Tuning a nanobody against a DUF2384 domain-containing protein

Our target is a DUF2384 domain-containing protein from Stappiaceae, with this sequence: MTTSQADSDLFWNHVRAVGRRLEAHFRPEKSMEWVCTPHPELGNRAPAALVAQGRVELVLELIDKMDERS

Here is the starting nanobody, numbered sequentially along its chain: QVQLVESGGGSVQAGGSLRLSCAASGRTSSLWLMAWFRQAPGKERENVAVIITGSDVAYYAESVKGRFTISRDNAKNTVYLQMNSLKPEDTAVYYCAADPVIGSDSTSINDFEYWGQGTQVTVSS

Folding the sequences together gives this model.
């Protein structure tokens, strides 16, 4: 029964993926704030909460939109 | 460098509670993730809980959901694991771990960068 470790790897790998994408937009302090702050575009949920629920794709899609506006 | 020191381990009877602490020192401002892992004799090390620092967002292994809570005191760079309704199966060495997500040129690490030495938790029936 080793699936729990694989799930944990996926969680923090997703956090890493989000963090790397935010480097183009924010300094580290602001990136952490962004990840922990509810966003209207995400139904007033924090990106961190969505990653923890296995919904990192929604967060990455939002960052894609930020890339388009830069 | 970051150093992690666990404390709060010990022996309790089934149904009891323990609170583990992990104090981080050194260059802690870059840490995004802090976590607890555990390893029982003859078993692989497994994740118990992860917290994104600066928030109350946490991930839990299914086996501990509803019984364990990870939390952090950002002012003290300390993470806690509150363990309630303990079972003999929770007997293990518990390790604190931390990882700097931002600013690293690492692209494929599947494990945490910093680890504590561990604290023993023993739950007797």
């Amino acid at each position: 029964m080793t699936t729990s470790q694989a799930d944990s790897d996926l969680f923090w790998n997703h956090v890493r993926a989000v963090g790397r994408r935010l480097e183009a937009h924010f300094r580290p302090e602001k990136s952490m704030e962004w990840v922990c702050t509810p966003h209207p575009e995400l139904g007033n949920r924090a990106p961190a909460a969505l990653v923890a629920q296995g919904r990192v794709e929604l967060v990455l899609e939002l960052i894609d939109k930020m890339d388009e506006r830069s | 460098q970051v150093q992690l020191v666990e404390s709060g381990g010990g022996s309790v009877q089934a149904g009891g509670s323990l609170r583990l602490s992990c104090a981080a020192s050194g260059r802690t401002s870059s840490l995004w993730l802090m976590a607890w892992f555990r390893q029982a004799p003859g078993k692989e090390r497994e994740n118990v809980a992860v917290i994104i620092t600066g928030s109350d967002v946490a991930y839990y292994a299914e086996s501990v959901k509803g019984r364990f809570t990870i939390s952090r005191d950002n002012a003290k760079n300390t993470v806690y694991l509150q363990m309630n309704s303990l079972k003999p199966e929770d007997t293990a060495v518990y390790y604190c771990a931390a990882d700097p997500v931002i600013g690293s040129d690492s692209t494929s690490i599947n494990d945490f960068e910093y680890w504590g030495q561990g604290t023993q938790v023993t739950v007797s029936s």

Every structure and every effect on binding here is a computed prediction, not a measurement.

The first trial takes the binder's Val50 to Asn, Gly54 to Lys, Ala58 to Val and Asn110 to Ser. Val50, in CDR2, packs against target Phe11 and Trp12, and Asn110 hydrogen-bonds to target Asn13; the other two contribute little contact. Predicted binding is far weaker, and the nanobody finds no reliable placement. A polar amide probably suits those aromatic rings poorly, though any of the mutations could be responsible.

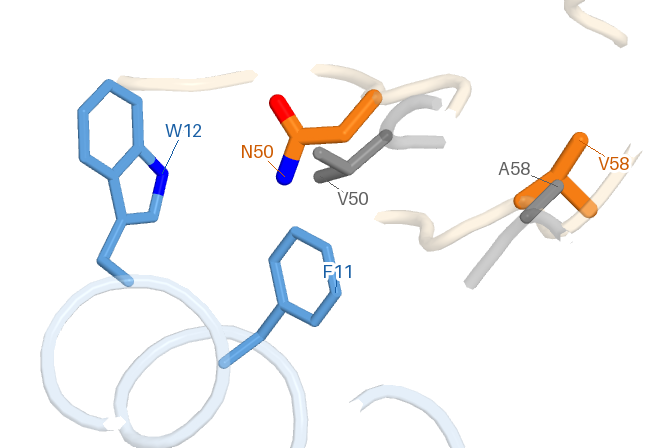
Val50 to Asn and Ala58 to Val near target Phe11 and Trp12, with old side chains gray, new ones orange and target residues blue. Here and below, any dashes link polar atoms that lie close in one sampled model; the text goes by what most predictions agree on, which may be fewer bonds.

Still working from the starting design, we take Ser30 to Arg in CDR1 and Ile102 to Tyr in CDR3. Ser30 has no lasting contact, while Ile102 touches target Gly19 and Pro28. The pair gives stronger predicted binding and becomes the best design so far. Arg30 reaches target Pro28. Tyr102 spreads across target Gly19, Leu22, Glu23, Arg27, Pro28 and Ser31, hydrogen-bonding to Ser31 and the Phe26 backbone. Tyrosine seems suited to this junction of helix and loop, offering a ring for packing and a hydroxyl for polar partners, although Arg30 may share the credit.

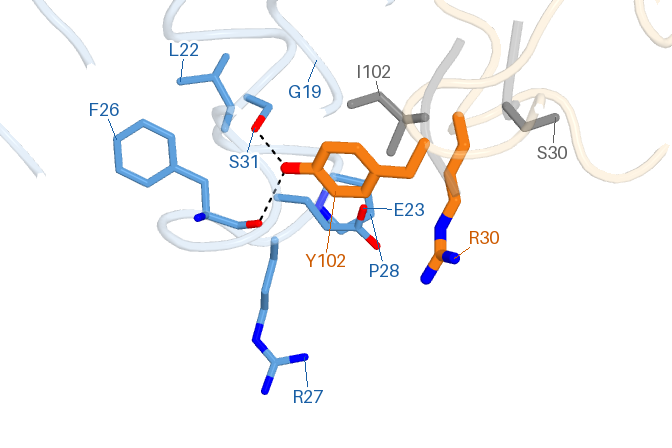
Ile102 to Tyr and Ser30 to Arg, with target Gly19, Leu22, Glu23, Phe26, Pro28 and Ser31.

Next come Ser29 to Asp, Ser55 to Asn, Tyr59 to Arg and Tyr102 to Gly. Besides Tyr102's broad patch, these positions involve Ser29 grazing target Met32, Ser55 touching target Cys36, and Tyr59 lying against target Phe11. Binding is predicted to be much weaker, with no dependable pose. Glycine has no side chain to replace the ring, which is a plausible cause.

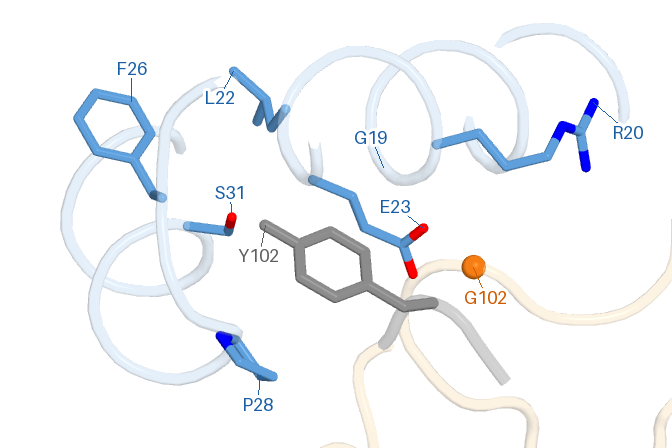
Tyr102 to Gly, with target Gly19, Leu22, Glu23, Pro28 and Ser31.

Trial four pairs Tyr102 to Arg with Ser108 to Pro, where the serine only brushes target Arg16. The result is weaker predicted binding. Pro108 remains peripheral, and Arg102 forms a salt bridge with target Glu23 but gives up the rest of the tyrosine's patch. One charge pair apparently cannot replace that combination of packing and hydrogen bonds.

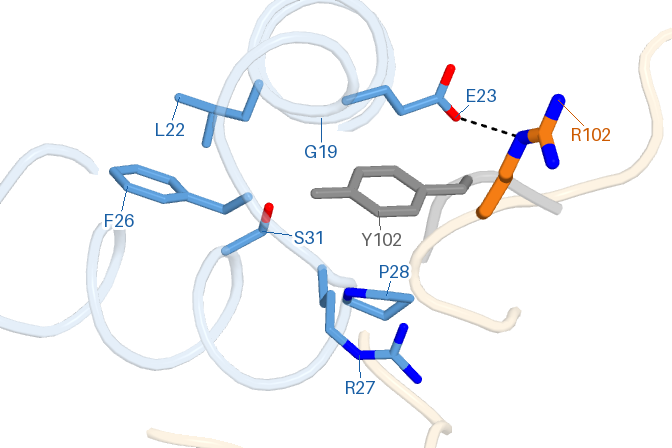
Tyr102 to Arg, with target Leu22, Glu23, Phe26, Pro28 and Ser31.

Now we try Leu31 to Ile, Leu33 to Ile and Phe112 to Tyr. Leu31 skims target Met32, Leu33 rests on target Trp12 and Val15, and Phe112 also meets Trp12. Predicted binding becomes far weaker, leaving no trustworthy pose to inspect. Perhaps the added hydroxyl fits badly beside Trp12, but we cannot separate it from the isoleucines.

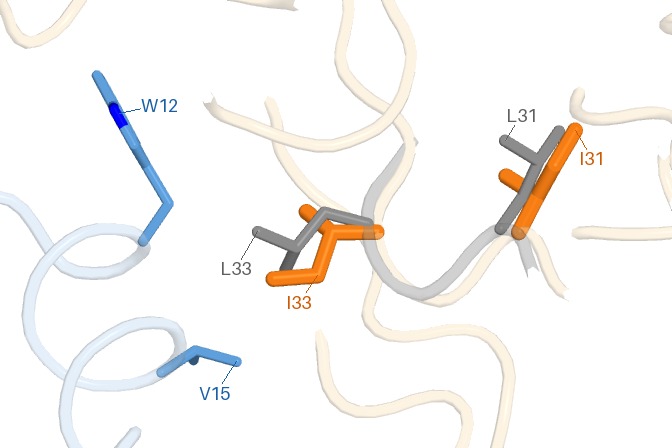
Leu33 to Ile and Leu31 to Ile, overlaid on the earlier pose, with target Trp12 and Val15.

The sixth trial combines Ser29 to Asn, Ser55 to Asp and Tyr102 to Val, at the positions near target Met32, Cys36 and the Pro28 patch, respectively. Here predicted binding is much weaker. Val102 reaches only target Glu23 and Pro28, and Asp55 has no steady partner. The nanobody shifts, and its Val50 and Ile52 leave target Phe11. Valine is probably too short to anchor CDR3 as tyrosine does.

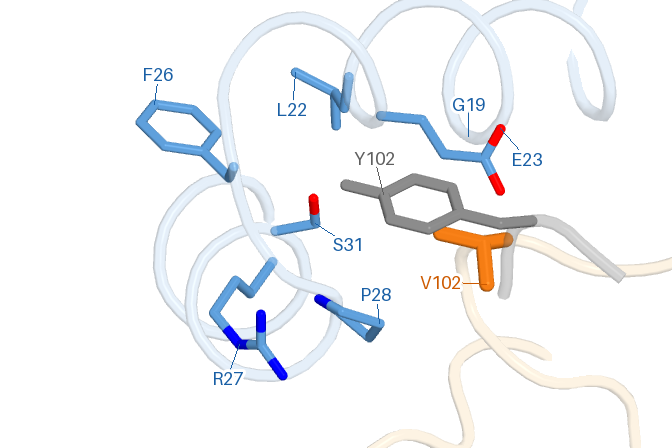
Tyr102 to Val, with target Gly19, Leu22, Glu23, Pro28 and Ser31.

We turn to Arg30 to Pro, Ser55 to Tyr and Val101 to His. Arg30 sits on target Pro28, Ser55 on target Cys36, and Val101 on both Pro28 and Met32 of the target. The prediction is for far weaker binding, without a settled pose. Histidine may be too polar for that spot, proline may distort CDR1, or tyrosine may crowd its neighbors.

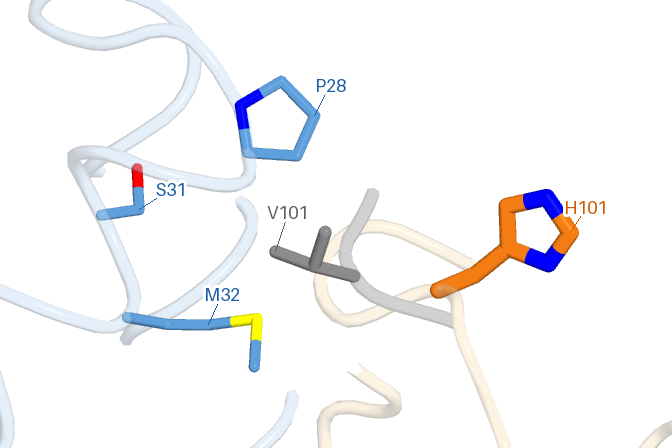
Val101 to His, with target Pro28, Ser31 and Met32.

Trial eight brings Arg30 to Lys, Asp99 to Phe, Tyr102 to Trp and Ser104 to Gln. Arg30 and Tyr102 share target Pro28, Asp99 makes a salt bridge with target Arg16, and Ser104 currently has no stable contact. Much weaker binding is predicted, and no convincing complex emerges. Phenylalanine cannot keep the salt bridge and tryptophan lacks tyrosine's hydroxyl, so either loss could matter.

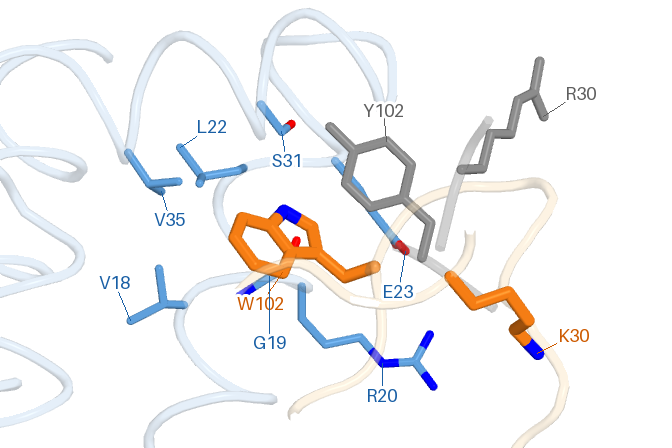
Tyr102 to Trp and Arg30 to Lys, with target Gly19, Leu22, Glu23 and Ser31.

Then we have Leu31 to Ile, Val101 to Ile and Ser106 to Glu. Leu31 is at the edge of target Met32, Val101 contacts target Pro28 and Met32, and Ser106 has no regular partner. Predicted binding is stronger, so we carry all three forward. Ile31 stays marginal, Ile101 adds target Ser31 to its contacts, and Glu106 forms a salt bridge with target Arg20. Slightly fuller packing and a complementary charge could both help.

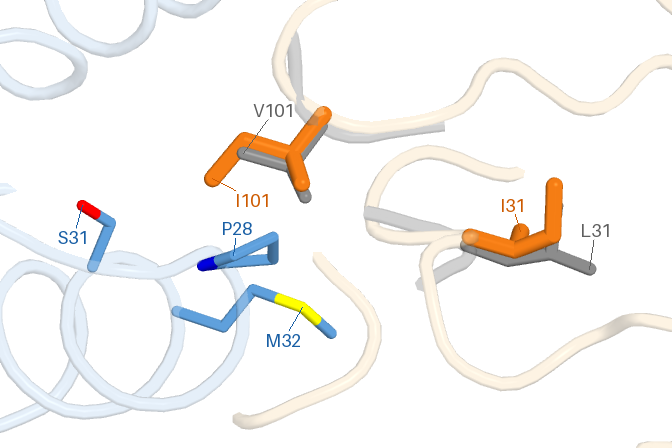
Val101 to Ile and Leu31 to Ile, with target Pro28, Ser31 and Met32.

The tenth trial makes Leu33 to Ile, Tyr59 to Met, Pro100 to Asp and Ile109 to Asp. Leu33 now touches target Val15, Tyr59 covers target Phe11, and Pro100 has no steady contact. Ile109 packs against target Asp7 and Leu10, with a backbone hydrogen bond to Trp12. Together they yield stronger predicted binding and a new best design so far. Ile33 contacts target Trp12 as well as Val15, Met59 keeps Phe11, and Asp100 stays unengaged. Asp109 lies against target Asn13, with backbone hydrogen bonds to Trp12 and Arg16, a polar setting that plausibly suits an acid. The binder's Trp32 also gains target Val18 and Ala48 while leaving Gly19, so the benefit may be widely shared.

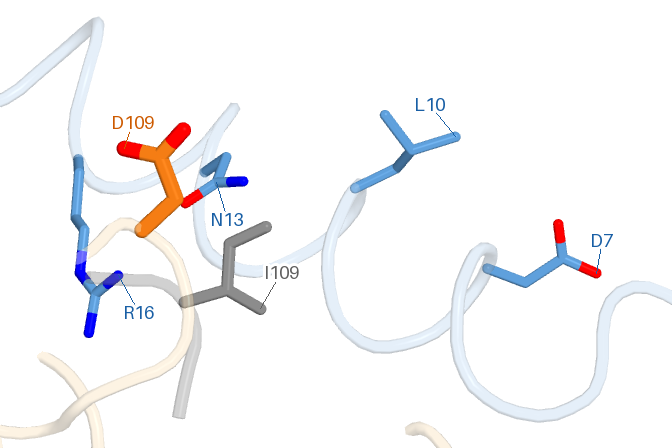
Ile109 to Asp, with target Asp7, Leu10, Asn13 and Arg16.

On that design we test Arg27 to Tyr and Tyr102 to Trp. The binder's Arg27 has no persistent contact, while Tyr102 hydrogen-bonds to target Ser31 and the backbone of Phe26 and Arg27. This leaves predicted binding far weaker. Tyr27 stays out of contact. Trp102 hydrogen-bonds to target Glu23 but loses the tyrosine's bonds, and the pose moves. The site appears to want tyrosine's particular shape and hydroxyl more than aromatic bulk.

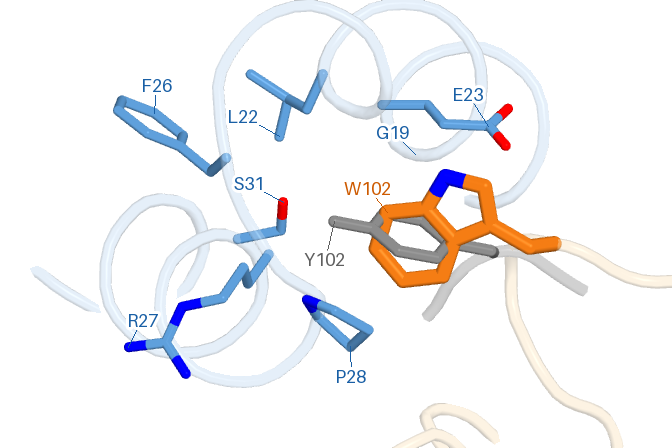
Tyr102 to Trp, with target Glu23, Phe26, Arg27, Pro28 and Ser31.

Trial twelve takes Arg30 to Ser, as it was originally, and Asp109 to Ala. Arg30 leans on target Pro28, and Asp109 engages target Trp12, Asn13 and Arg16. The computed binding is weaker. Ser30 only grazes the target, and Ala109 touches Trp12 without the earlier hydrogen bonds. The binder's framework residues Phe37 and Asn47 also lose target Trp12. Aspartate may help position this stretch of CDR3, though the lost arginine could count too.

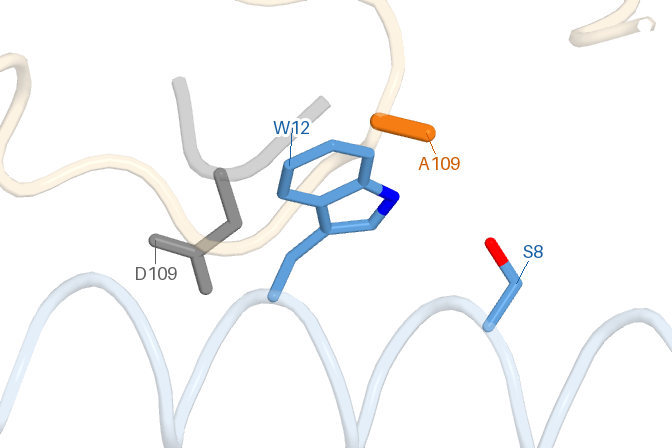
Asp109 to Ala, with the earlier binder overlaid on the new pose, near target Ser8 and Trp12.

Next are Met59 to Phe and Asn110 to Val. Met59 packs against target Phe11, and Asn110 now lies at the fringe of target Trp12 and Arg16. Predicted binding comes out weaker. Both new residues keep the same partners, and the binder's Ile52 loses target Ala52. These contacts do not really explain the decline.

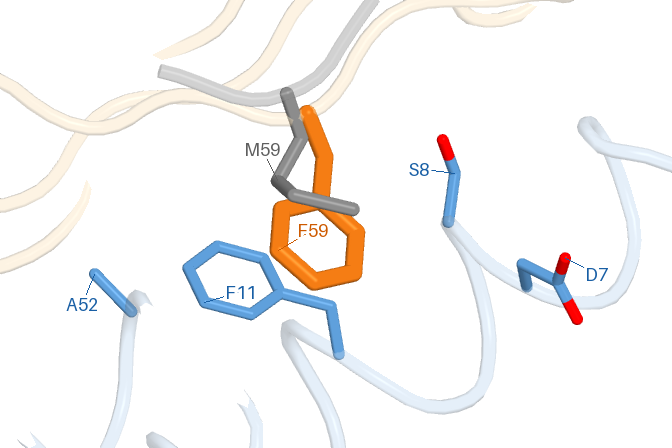
Met59 to Phe, with target Asp7, Ser8, Phe11 and Ala52.

Now come Trp32 to Tyr, Ser104 to Tyr and Asp109 to Tyr. Trp32 spans target Val15, Val18, Met32, Val35 and Ala48, while Ser104 and Asp109 make backbone hydrogen bonds along the target helix carrying Arg16 and Arg20. We get much weaker predicted binding. Tyr32 retains only target Val15 and Val35. Tyr104 packs against the two arginines, Tyr109 hardly engages, and the hydrogen bonds at both positions disappear. The smaller ring at 32 probably underfills its hydrophobic site, while the added bulk may disturb CDR3.

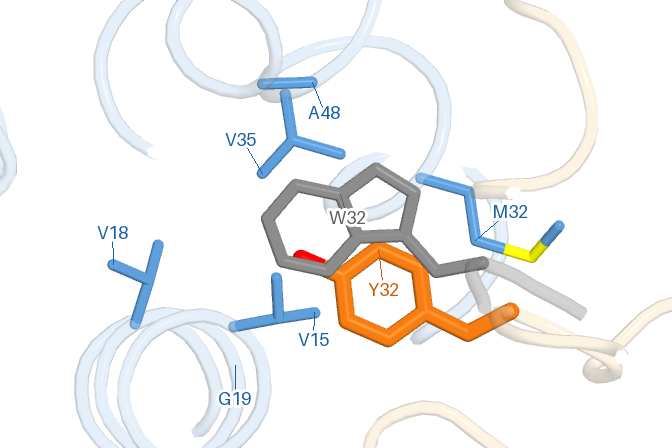
Trp32 to Tyr, with target Val15, Val18, Met32, Val35 and Ala48.

Trial fifteen pairs Ser55 to Gln with Phe112 to Ile. Ser55 lightly touches target Ala48, Ala49 and Ala52, and Phe112 packs against target Trp12. Binding is far weaker in the prediction. Gln55 finds no steady partner, and although Ile112 still meets target Trp12, the binder's Asn47 loses it. A branched side chain may support the tryptophan less well than a flat ring, but the glutamine's part is unresolved.

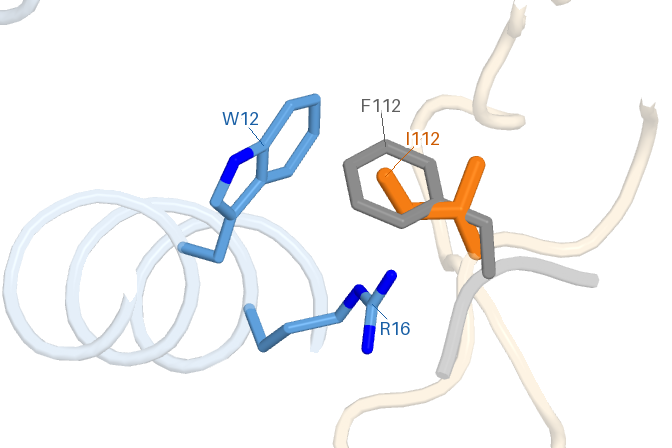
Phe112 to Ile, with target Trp12 and Arg16.

We also try Ile33 to Gly, Gly54 to Pro and Phe112 to Tyr. Ile33 contacts target Trp12 and Val15, Gly54 skirts target Cys36, Ala48 and Ala49, and Phe112 adjoins Trp12. Predicted binding is much weaker. Pro54 reaches target Met32 and Cys36, and Tyr112 keeps Trp12, but Gly33 scarcely touches it. The pose shifts, and the binder's Phe37 and Asn47 lose that tryptophan too, suggesting that the pocket around it is disrupted. Tyr112 also appeared in trial five, whose two isoleucines have since been accepted, which adds suspicion without isolating it.

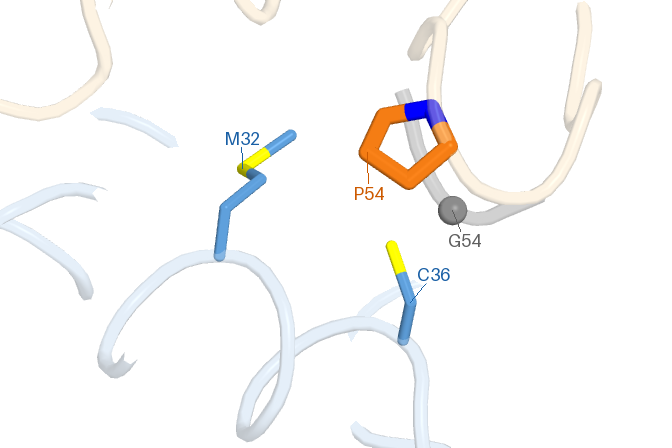
Gly54 to Pro, with the earlier binder overlaid on the new pose, near target Met32 and Cys36.

The overall best is the design from trial ten, with far stronger predicted binding than the start and a moderately confident interface. It carries Arg30, Ile31, Ile33, Met59, Asp100, Ile101, Tyr102, Glu106 and Asp109, giving this sequence: QVQLVESGGGSVQAGGSLRLSCAASGRTSRIWIMAWFRQAPGKERENVAVIITGSDVAMYAESVKGRFTISRDNAKNTVYLQMNSLKPEDTAVYYCAADDIYGSDETSDNDFEYWGQGTQVTVSS

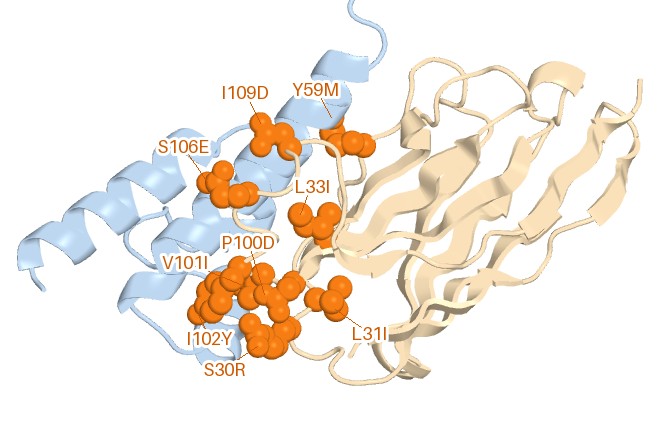
The whole final complex, with the target pale blue, the binder pale orange and side chains that differ from the start as orange spheres.

So what does this target want? The predictions favor a hydrophobic core, with the binder's Ile33, Phe37 and Phe112 around target Trp12, and its Val50, Ile52 and Met59 against target Phe11. They favor a large ring, Trp32, among the target's valines and Met32, with an aliphatic Ile101 nearby. The best-supported preference is tyrosine at 102, packing and hydrogen-bonding where the target's helix turns into a loop, with the binder's Arg30 alongside.

Toward target Arg16 and Arg20, the predictions favor an acidic CDR3 with small residues at 104 and 109. Asp99 supplies a salt bridge, and Ser104, Asp109 and Asp111 make backbone hydrogen bonds. Glu106's salt bridge does not persist in the final model, so its role is less certain.

The predictions argue against replacing Tyr102 or Phe112, shrinking Trp32 or Ile33, putting polar groups into the core, and enlarging Ser55. Since every trial combines mutations, these remain inferences about individual positions.